# A nanobody against the sulfurtransferase subunit TusB

The target is the sulfurtransferase complex subunit TusB from a Candidatus Bathyarchaeota archaeon.

Target sequence: MLIILSKSPFVGDYASIFDMALRAVQKGEKVGVLHIHDSCTALTSDEYSKKLVDAGLNVYALKADCEARGLLKKIKKEVKIVDYQDWVKLVMDEYDRIVSWT

Starting nanobody, numbered sequentially along the chain: QVQLVETGGGLVQPGGSLKLSCAASGSSFRIYNMGWYRQAPGKQRELVATMDDYGSIKSEDSVKGRFTISRDNAKNTVYLQMNSLKPEDTAVYYCNALIYSGNYGVYWGQGTQVTVSS

Predicted starting complex, target first:
């Protein structure tokens, strides 16, 4: 399951997103979270980024959105920085289903 | 539902030019990335050039300086101006887009043949 998160999780119901992701991981499903738009700002939080990685989630951030916000140098190295070609591969090849959280 | 339609392919001599067009049509959608891939016989599909919603361009080194990607946002259309064409550019050219229309999806056109031969 690839969750595509566009709004900051600190503005919305992050607990529901995280609970859904954890339940999927516990069932043995591959889970990733792709941060686009304003959700990229959450990845400057060590606490947030570490919580996702420690839960066994693959953590992605769209390079273009991070660059537009001046975030690239502030994002933790555990976060996988992806371009649009990588995003296409995630949707087509890497994950079985896509969930948008907007 | 979103559809991508390519036009502008054909037969051209080495050193010639072609302009490809790809129009996205449908109800209520947003394009995040749009551009061109190509597939030659017996080869895997490869990136040619793409443009994102910031206007940033990515293109393969082999086409830099010869191919120019551009876009008309009012028409949801991307163009590929292909100059100084070589026999090695012979392929089916596919339009590709990353689009939100109720969910995020990857869309492909049916392809347009480009043949560069004397």
């Amino acid at each position: 399951m690839l969750i595509i998160l566009s709004k900051s999780p600190f503005v919305g119901d992050y607990a529901s997103i995280f609970d859904m992701a954890l339940r999927a991981v516990q069932k043995g499903e591959k889970v990733g979270v792709l941060h686009i738009h304003d959700s990229c700002t959450a990845l400057t939080s060590d606490e947030y980024s570490k919580k996702l990685v420690d839960a066994g989630l693959n953590v992605y951030a769209l390079k273009a959105d991070c660059e537009a916000r001046g975030l690239l140098k502030k994002i933790k190295k555990e976060v996988k920085i992806v371009d649009y070609q990588d995003w296409v591969k995630l949707v087509m090849d890497e994950y079985d289903r896509i969930v948008s959280w907007t | 539902q979103v559809q991508l339609v390519e036009t502008g392919g054909g037969l051209v001599q080495p050193g010639g030019s072609l302009k490809l067009s790809c129009a996205a049509s449908g109800s209520s959608f947003r394009i995040y990335n749009m551009g061109w891939y190509r597939q030659a016989p017996g080869k895997q599909r490869e990136l040619v050039a793409t443009m994102d919603d910031y206007g940033s361009i990515k293109s393969e080194d082999s086409v830099k300086g010869r191919f120019t990607i551009s876009r008309d946002n009012a028409k949801n259309t991307v163009y590929l101006q292909m100059n100084s064409l070589k026999p090695e550019d012979t392929a089916v050219y596919y339009c590709n887009a990353l689009i939100y229309s109720g969910n995020y999806g990857v869309y492909w056109g049916q392809g347009t043949q480009v043949t560069v031969s004397s």

All structures and binding effects described here are computer predictions, not measurements.

## L to D at position 98

The binder's L98, in CDR3, rests against Y84 and W87 on a target helix. Replacing it with aspartate brings a large predicted loss, and the starting design remains the running best. The variant has no reliable binding pose. A short, charged side chain probably pays heavily for giving up water beside these aromatic rings.

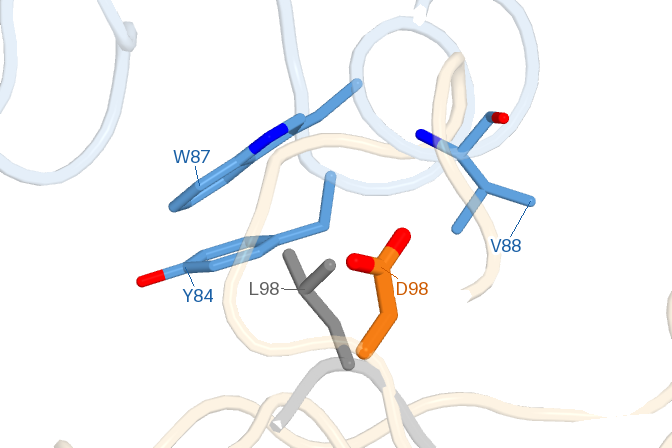
L to D at binder position 98, laid onto the earlier pose near target Y84, W87 and V88, with the old side chain gray, the new one orange and target residues blue. Each close-up shows one of several predicted models, with close polar atoms joined by dashes; the discussion ignores those that don't recur across predictions.

## Y to E at position 32

In CDR1, the binder's Y32 leans on H37 of a target loop and forms a hydrogen bond with it. With glutamate here, the modelled interface improves greatly, and the variant becomes the running best.

E32 keeps the hydrogen bond to H37 and also touches the target's W87. Hydrogen bonds from binder T50 to target Q85 and from binder D53 to target Y84 disappear. A slimmer hydrogen-bond acceptor may fit between H37 and W87 better than a ring does, though the contacts alone do not account for so large a gain.

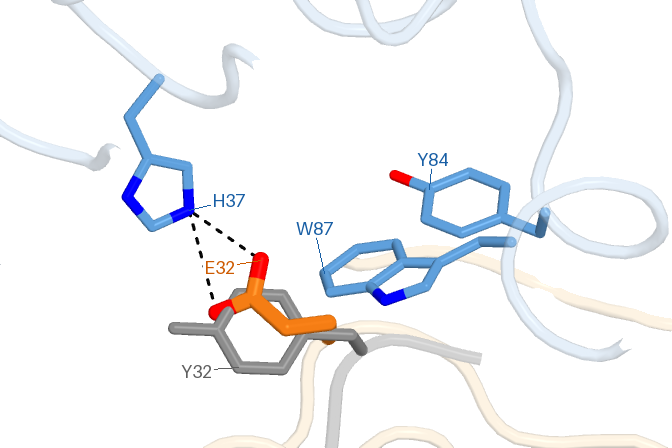
Y to E at binder position 32, with target H37, Y84 and W87.

## N to I at position 33

The neighbouring CDR1 residue, N33, lies against the target's Y84. Isoleucine in its place makes the modelled interface deteriorate sharply, so N33 stays. No dependable pose emerges for the variant. Isoleucine branches right next to the backbone, and that shape may be hard to accommodate here.

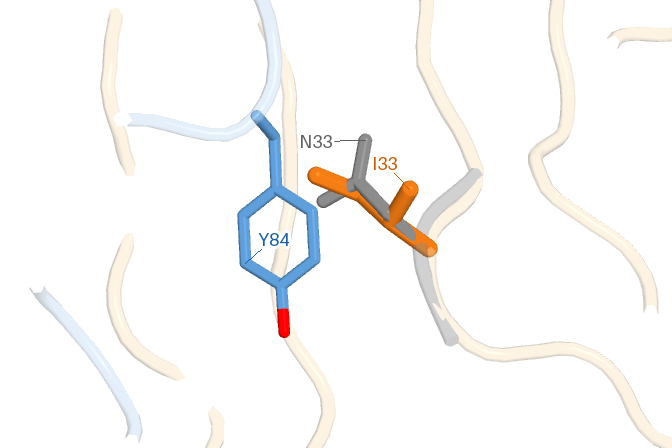
N to I at binder position 33, with target Y84.

## N to L at position 33

This step replaces the same asparagine, beside the target's Y84, with leucine. The modelled interface is essentially unchanged, and the running best keeps N33.

L33 still meets Y84, while binder L47 loses touch with target Q85, and binder L98 with target Y84 and V88. Leucine is hydrophobic like isoleucine but branches one carbon farther out, as asparagine does. The pair of results suggests that shape matters more than polarity at this position.

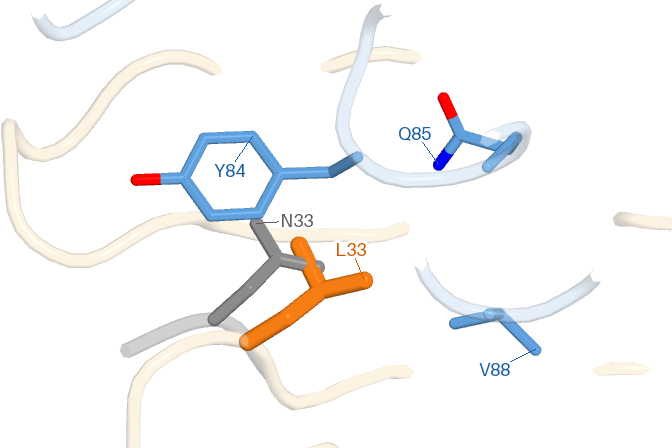
N to L at binder position 33, with target Y84, Q85 and V88.

## Y to L at position 104

The binder's Y104, in CDR3, nestles among the target's I4, I36, W87 and S100, and its backbone forms a hydrogen bond with S100. Leucine gives a large predicted loss and is not carried forward. The model finds no convincing arrangement for the complex. Although leucine suits nonpolar surroundings, it probably lacks the reach and flat face needed to span this pocket.

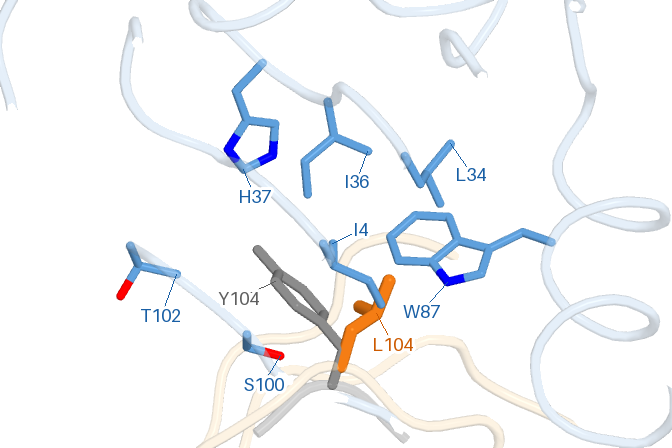
Y to L at binder position 104, laid onto the earlier pose near target I4, I36, W87 and S100.

## D to R at position 53

In the running best, D53 of CDR2 has no persistent contact with the target. The replacement with arginine yields a large predicted gain, and the design carrying E32 and R53 becomes the running best.

R53 reaches the target's H37 and lies against it. The change also removes a negative charge from the neighbourhood of the target's D65. Both the added contact and the relief of repulsion may contribute, but no salt bridge to D65 appears in this design.

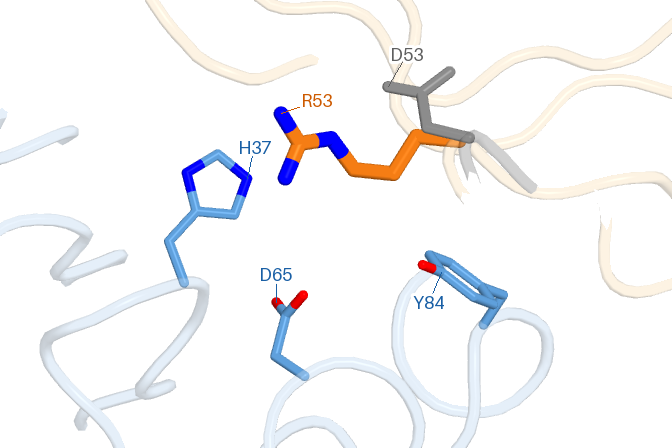
D to R at binder position 53, with target H37, D65 and Y84.

## Y to F at position 104

Phenylalanine removes just the hydroxyl from the binder's Y104, whose side chain sits among target I4, I36, W87 and S100. There is no clear predicted gain or loss, and tyrosine is retained.

F104 preserves those contacts and the backbone hydrogen bond to S100, and it also touches the target's T102. The ring therefore seems to do the work, with the hydroxyl dispensable.

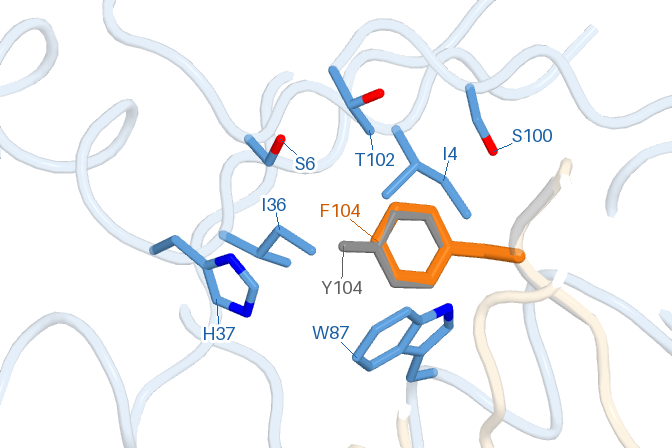
Y to F at binder position 104, with target I4, I36, W87, S100 and T102.

## Y to K at position 54

The binder's Y54, in CDR2, covers A64, D65 and A68 on a target helix and forms hydrogen bonds with D65 and R69. With lysine, the modelled interface deteriorates, and Y54 stays.

K54 gives up these interactions and brings a positive charge close to the target's R69. Binder R53 gains a hydrogen bond to H37 and a salt bridge with D65, but these do not make up the difference. A neutral ring with a hydroxyl probably suits a patch that combines small nonpolar residues with charges of both signs.

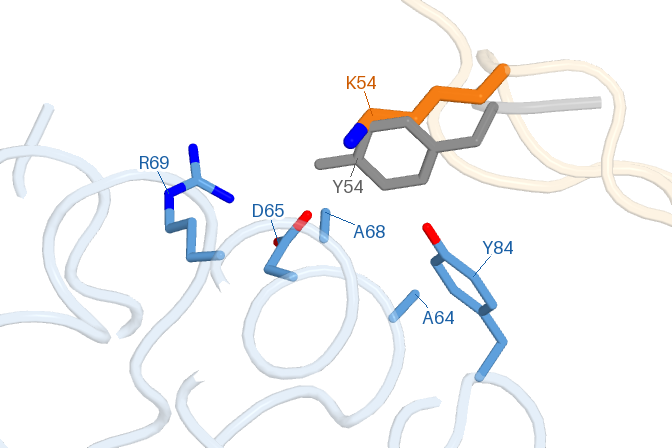
Y to K at binder position 54, with target A64, D65, A68 and R69.

## Y to R at position 104

Here arginine takes the place of the binder's Y104 in the pocket lined by target I4, I36, W87 and S100. The predicted loss is large, and the running best stands. The variant does not settle into a trustworthy pose. Arginine offers length and a planar tip, but its charge is probably unwelcome among such nonpolar neighbours.

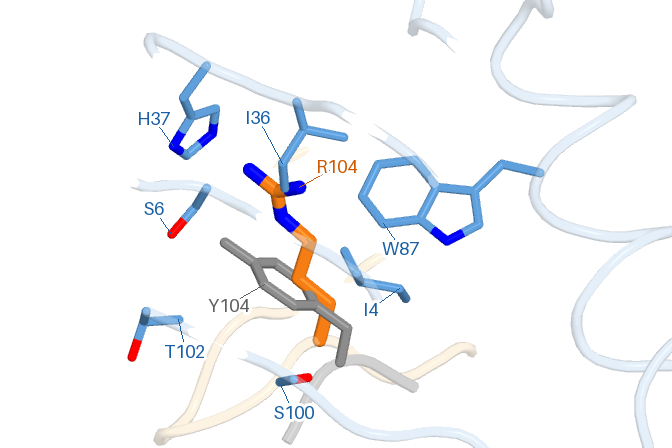
Y to R at binder position 104, laid onto the earlier pose near target I4, I36, W87 and S100.

## R to W at position 53

The binder's R53 lies along the target's H37, and this step exchanges it for tryptophan. A predicted loss follows, so arginine is kept.

W53 lacks the H37 contact and only grazes the target's Y84. Its broad, rigid ring system may be unable to find a close fit in this partly polar spot, so the added bulk buys little.

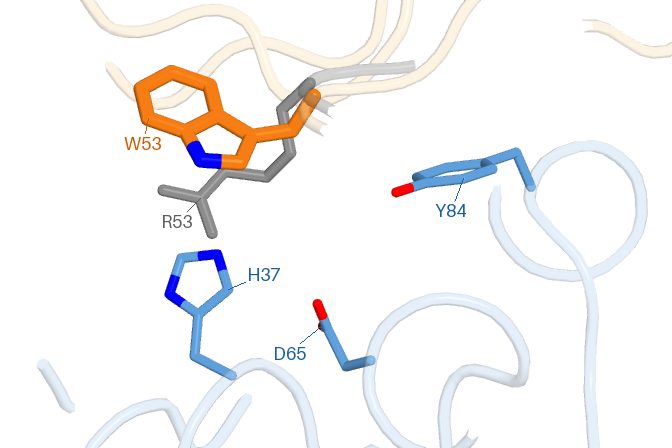
R to W at binder position 53, with target H37, D65 and Y84.

## Y to Q at position 104

Glutamine puts a neutral, polar side chain where the binder's Y104 meets target I4, I36, W87 and S100. The modelled interface deteriorates severely, and the replacement is dropped.

Q104 merely brushes the target's I98 and S100. Next to it, binder N103 loses its hydrogen bonds to the backbone of I98 and to both backbone and side chain of S100. Binder Y100 now touches target I4 and S6, and binder R53 gains a hydrogen bond to H37, without rescuing the design. The ring at 104 appears both to fill the pocket and to hold CDR3 against the target strand.

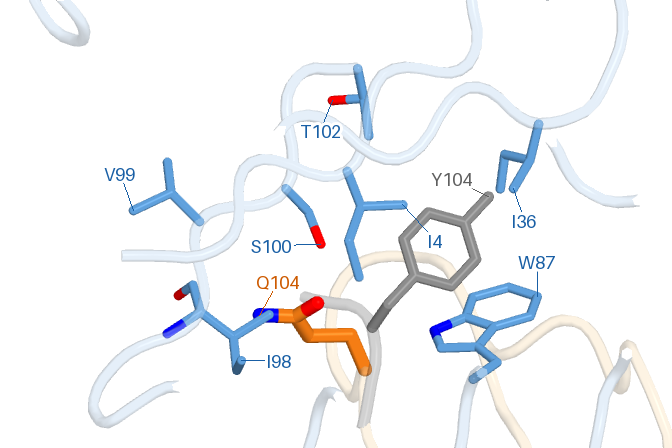
Y to Q at binder position 104, with target I4, I36, W87, I98 and S100.

## E to P at position 32

The binder's E32 forms a hydrogen bond with target H37 and touches W87. Changing it to proline causes a large predicted loss, leaving E32 in the running best.

P32 contacts the target's Y84 instead. Farther away, binder Y54 loses its hydrogen bond to R69 and binder L98 its contact with V88. Proline has no side-chain group that can hydrogen-bond to H37, and its constrained backbone may also shift how the nanobody sits.

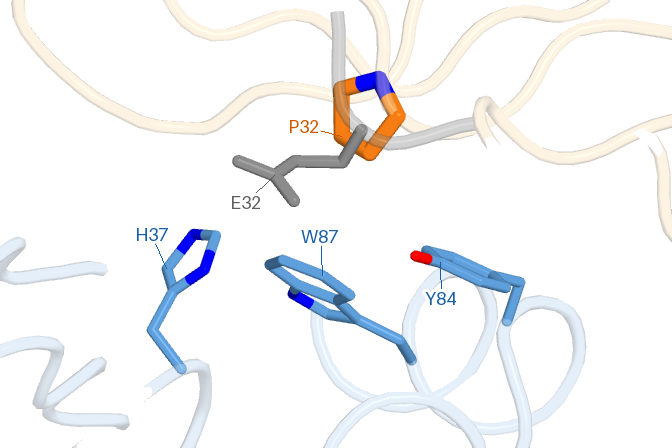
E to P at binder position 32, with target H37, Y84 and W87.

## L to W at position 98

In the running best, the binder's L98 touches target Y84, W87 and V88. Tryptophan at this position makes the modelled interface deteriorate greatly, and leucine stays.

W98 keeps these partners and extends to the target's V91, but its neighbours are disturbed. Binder E32 leaves W87, Y104 loses side-chain contact with S100, and V106 leaves V88. E32 gains a backbone hydrogen bond to target Y84, while R53 forms a salt bridge with D65 but also nears the like-charged R69. The large ring probably crowds the interface, enlarging its own footprint at the expense of the overall fit.

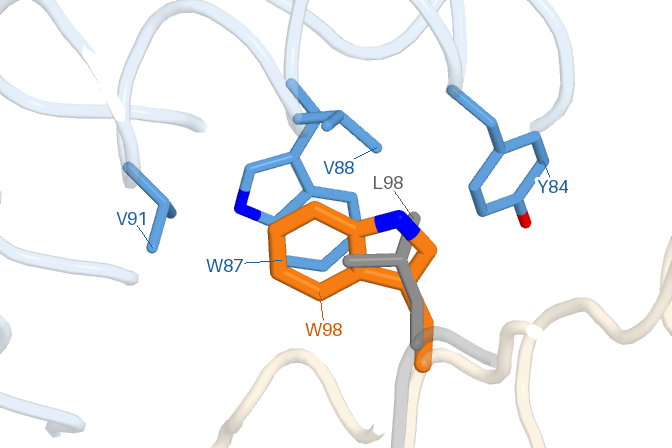
L to W at binder position 98, with target Y84, W87, V88 and V91.

## R to H at position 53

Histidine replaces the binder's R53, the residue resting on target H37. The modelled interface holds roughly steady, and arginine remains in the running best.

H53 makes only glancing contact with the target's H37, D65 and Y84. Close packing against H37 and a full positive charge thus seem inessential. Much of the earlier gain may have come from removing aspartate, with arginine and histidine both fitting where the bulkier tryptophan does less well.

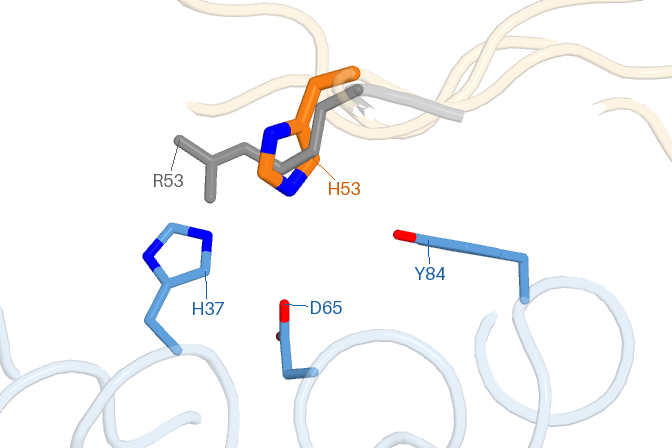
R to H at binder position 53, with target H37, D65 and Y84.

## L to V at position 98

Valine shortens the binder side chain with which L98 meets target Y84, W87 and V88. The step brings neither a predicted gain nor a loss of note, so L98 is kept.

V98 retains only the W87 contact. Binder E32 now lies against the target's Y84 and adds a backbone hydrogen bond to it, which may compensate. Taken with aspartate and tryptophan, the result points to a site that accepts a nonpolar side chain of modest size.

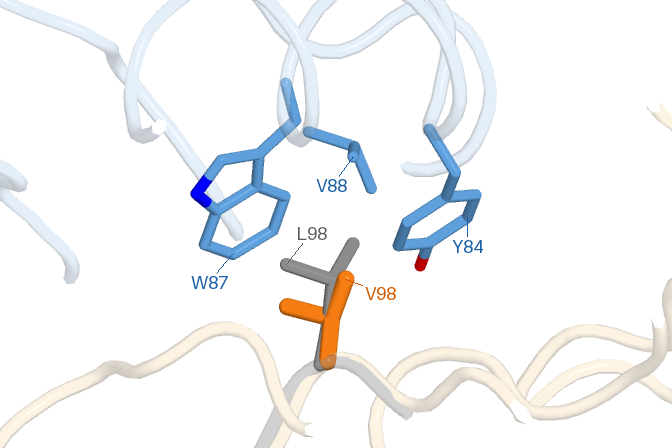
L to V at binder position 98, with target Y84, W87 and V88.

## T to N at position 50

The binder's T50, in CDR2, only skims the target's Q85. With asparagine, the modelled interface is much as before, and the replacement is not adopted. N50 makes faint contact with target Y84 and Q85. Neither small polar residue engages the helix closely, which probably explains the indifference.

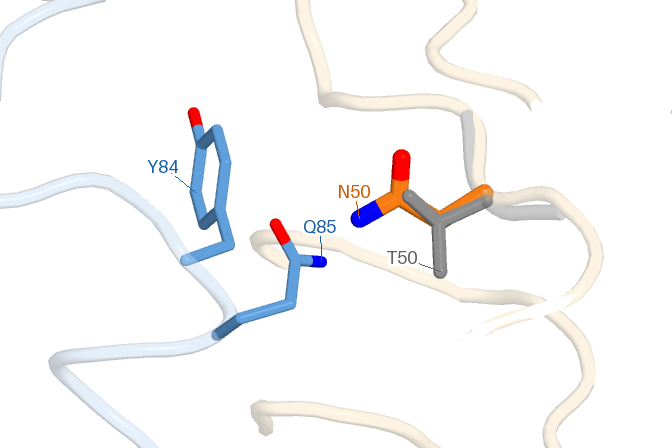
T to N at binder position 50, with target Y84 and Q85.

## D to E at position 52

In CDR2, the binder's D52 sits against the target's Y84. Glutamate, with the same charge on a longer chain, produces a predicted loss, and D52 stays.

E52 still touches Y84. Binder R53 gains contact with Y84 and a salt bridge with D65, but binder Y54 no longer rests against D65. The extra methylene may nudge the loop and loosen the fit of Y54.

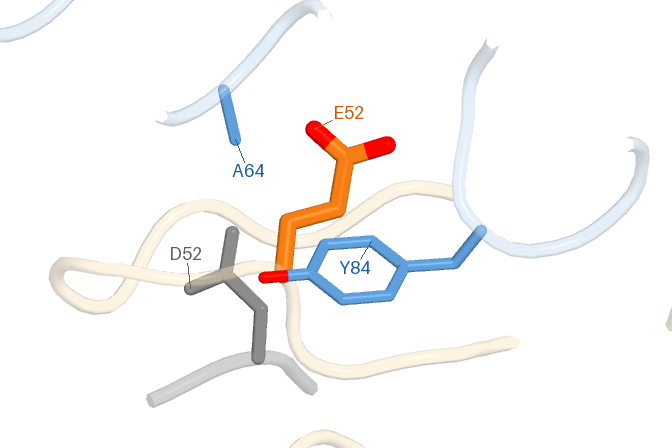
D to E at binder position 52, with target A64 and Y84.

## Y to I at position 104

This step puts isoleucine in place of the binder's Y104, amid target I4, I36, W87 and S100. The result is a large predicted loss, and tyrosine is retained.

I104 keeps the W87 contact and the backbone hydrogen bond to S100 but does not reach I4 or I36. Binder N103 loses its hydrogen bonds to the backbone of target I98 and S100, and binder R53 parts from H37. As with leucine, hydrophobicity without an aromatic ring appears insufficient.

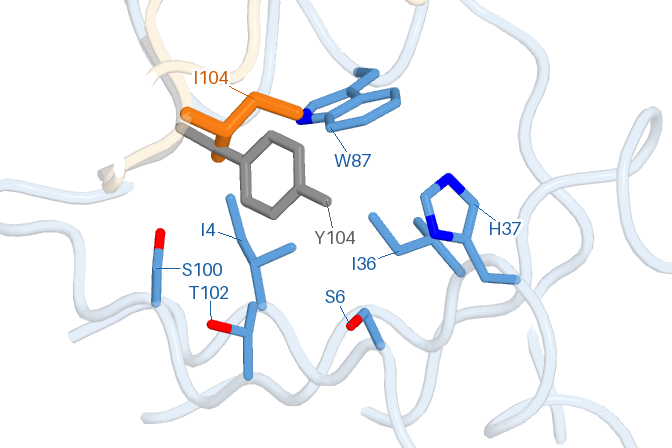
Y to I at binder position 104, with target I4, I36, W87 and S100.

## D to N at position 52

Asparagine keeps the size of the binder's D52, beside target Y84, while removing its charge. The modelled interface shows no appreciable change, and the running best keeps aspartate. N52 contacts Y84 as its predecessor does. Set against the glutamate result, this suggests that length matters more here than charge.

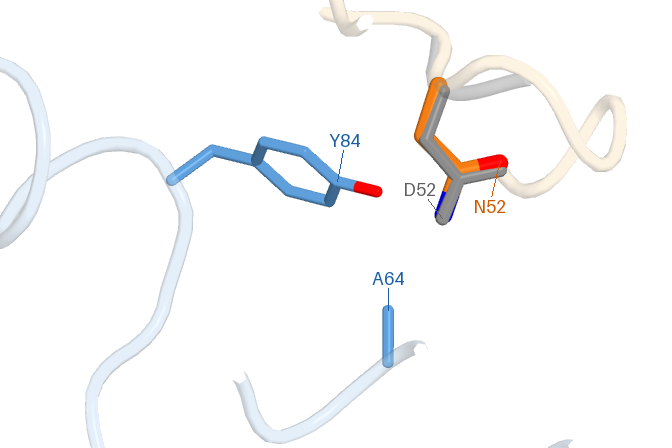
D to N at binder position 52, with target A64 and Y84.

## The resulting design

The best design overall carries two replacements, Y to E at position 32 and D to R at position 53. It shows a large predicted gain over the starting nanobody, and its interface is modelled with confidence.

Its sequence is: QVQLVETGGGLVQPGGSLKLSCAASGSSFRIENMGWYRQAPGKQRELVATMDRYGSIKSEDSVKGRFTISRDNAKNTVYLQMNSLKPEDTAVYYCNALIYSGNYGVYWGQGTQVTVSS

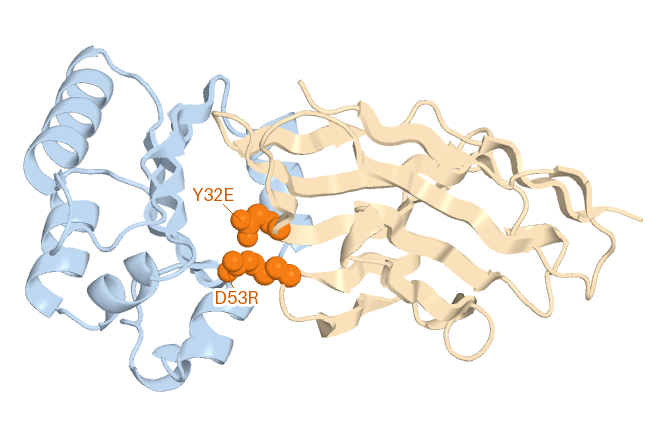
The whole final complex, with the target pale blue, the binder pale orange and the side chains that differ from the start as orange spheres.

## What this target wants from a binder

The predictions favor an aromatic ring, tyrosine or phenylalanine, at binder position 104, filling the pocket formed by target I4, I36, W87 and S100. The aliphatic, polar and charged alternatives tried there all bring large predicted losses. The ring also seems to position binder N103 for hydrogen bonding to the target strand.

Against the target helix bearing Y84 and W87, the predictions favor close control of size and shape. Binder position 98 takes leucine or valine, but neither aspartate nor tryptophan. Position 33 accepts asparagine or leucine but not isoleucine, and position 52 prefers aspartate or asparagine to the longer glutamate. Position 50 takes threonine or asparagine equally well.

Around the target's H37, the favored binder residues are glutamate at 32, rather than tyrosine or proline, and arginine or histidine at 53, rather than aspartate or tryptophan. Tyrosine at 54 suits the A64 to R69 patch better than lysine, whose charge lands beside R69.

The modelled interface also includes binder K58 in a salt bridge with target D83, K58 and L47 against Q85, Y100 against T102, V106 against V88, V91 and M92, and W108 against M92. These positions are not varied, so their preferences remain open. Among those that are, the predictions favor preserving the fit of neighbouring residues over adding bulk or an isolated salt bridge.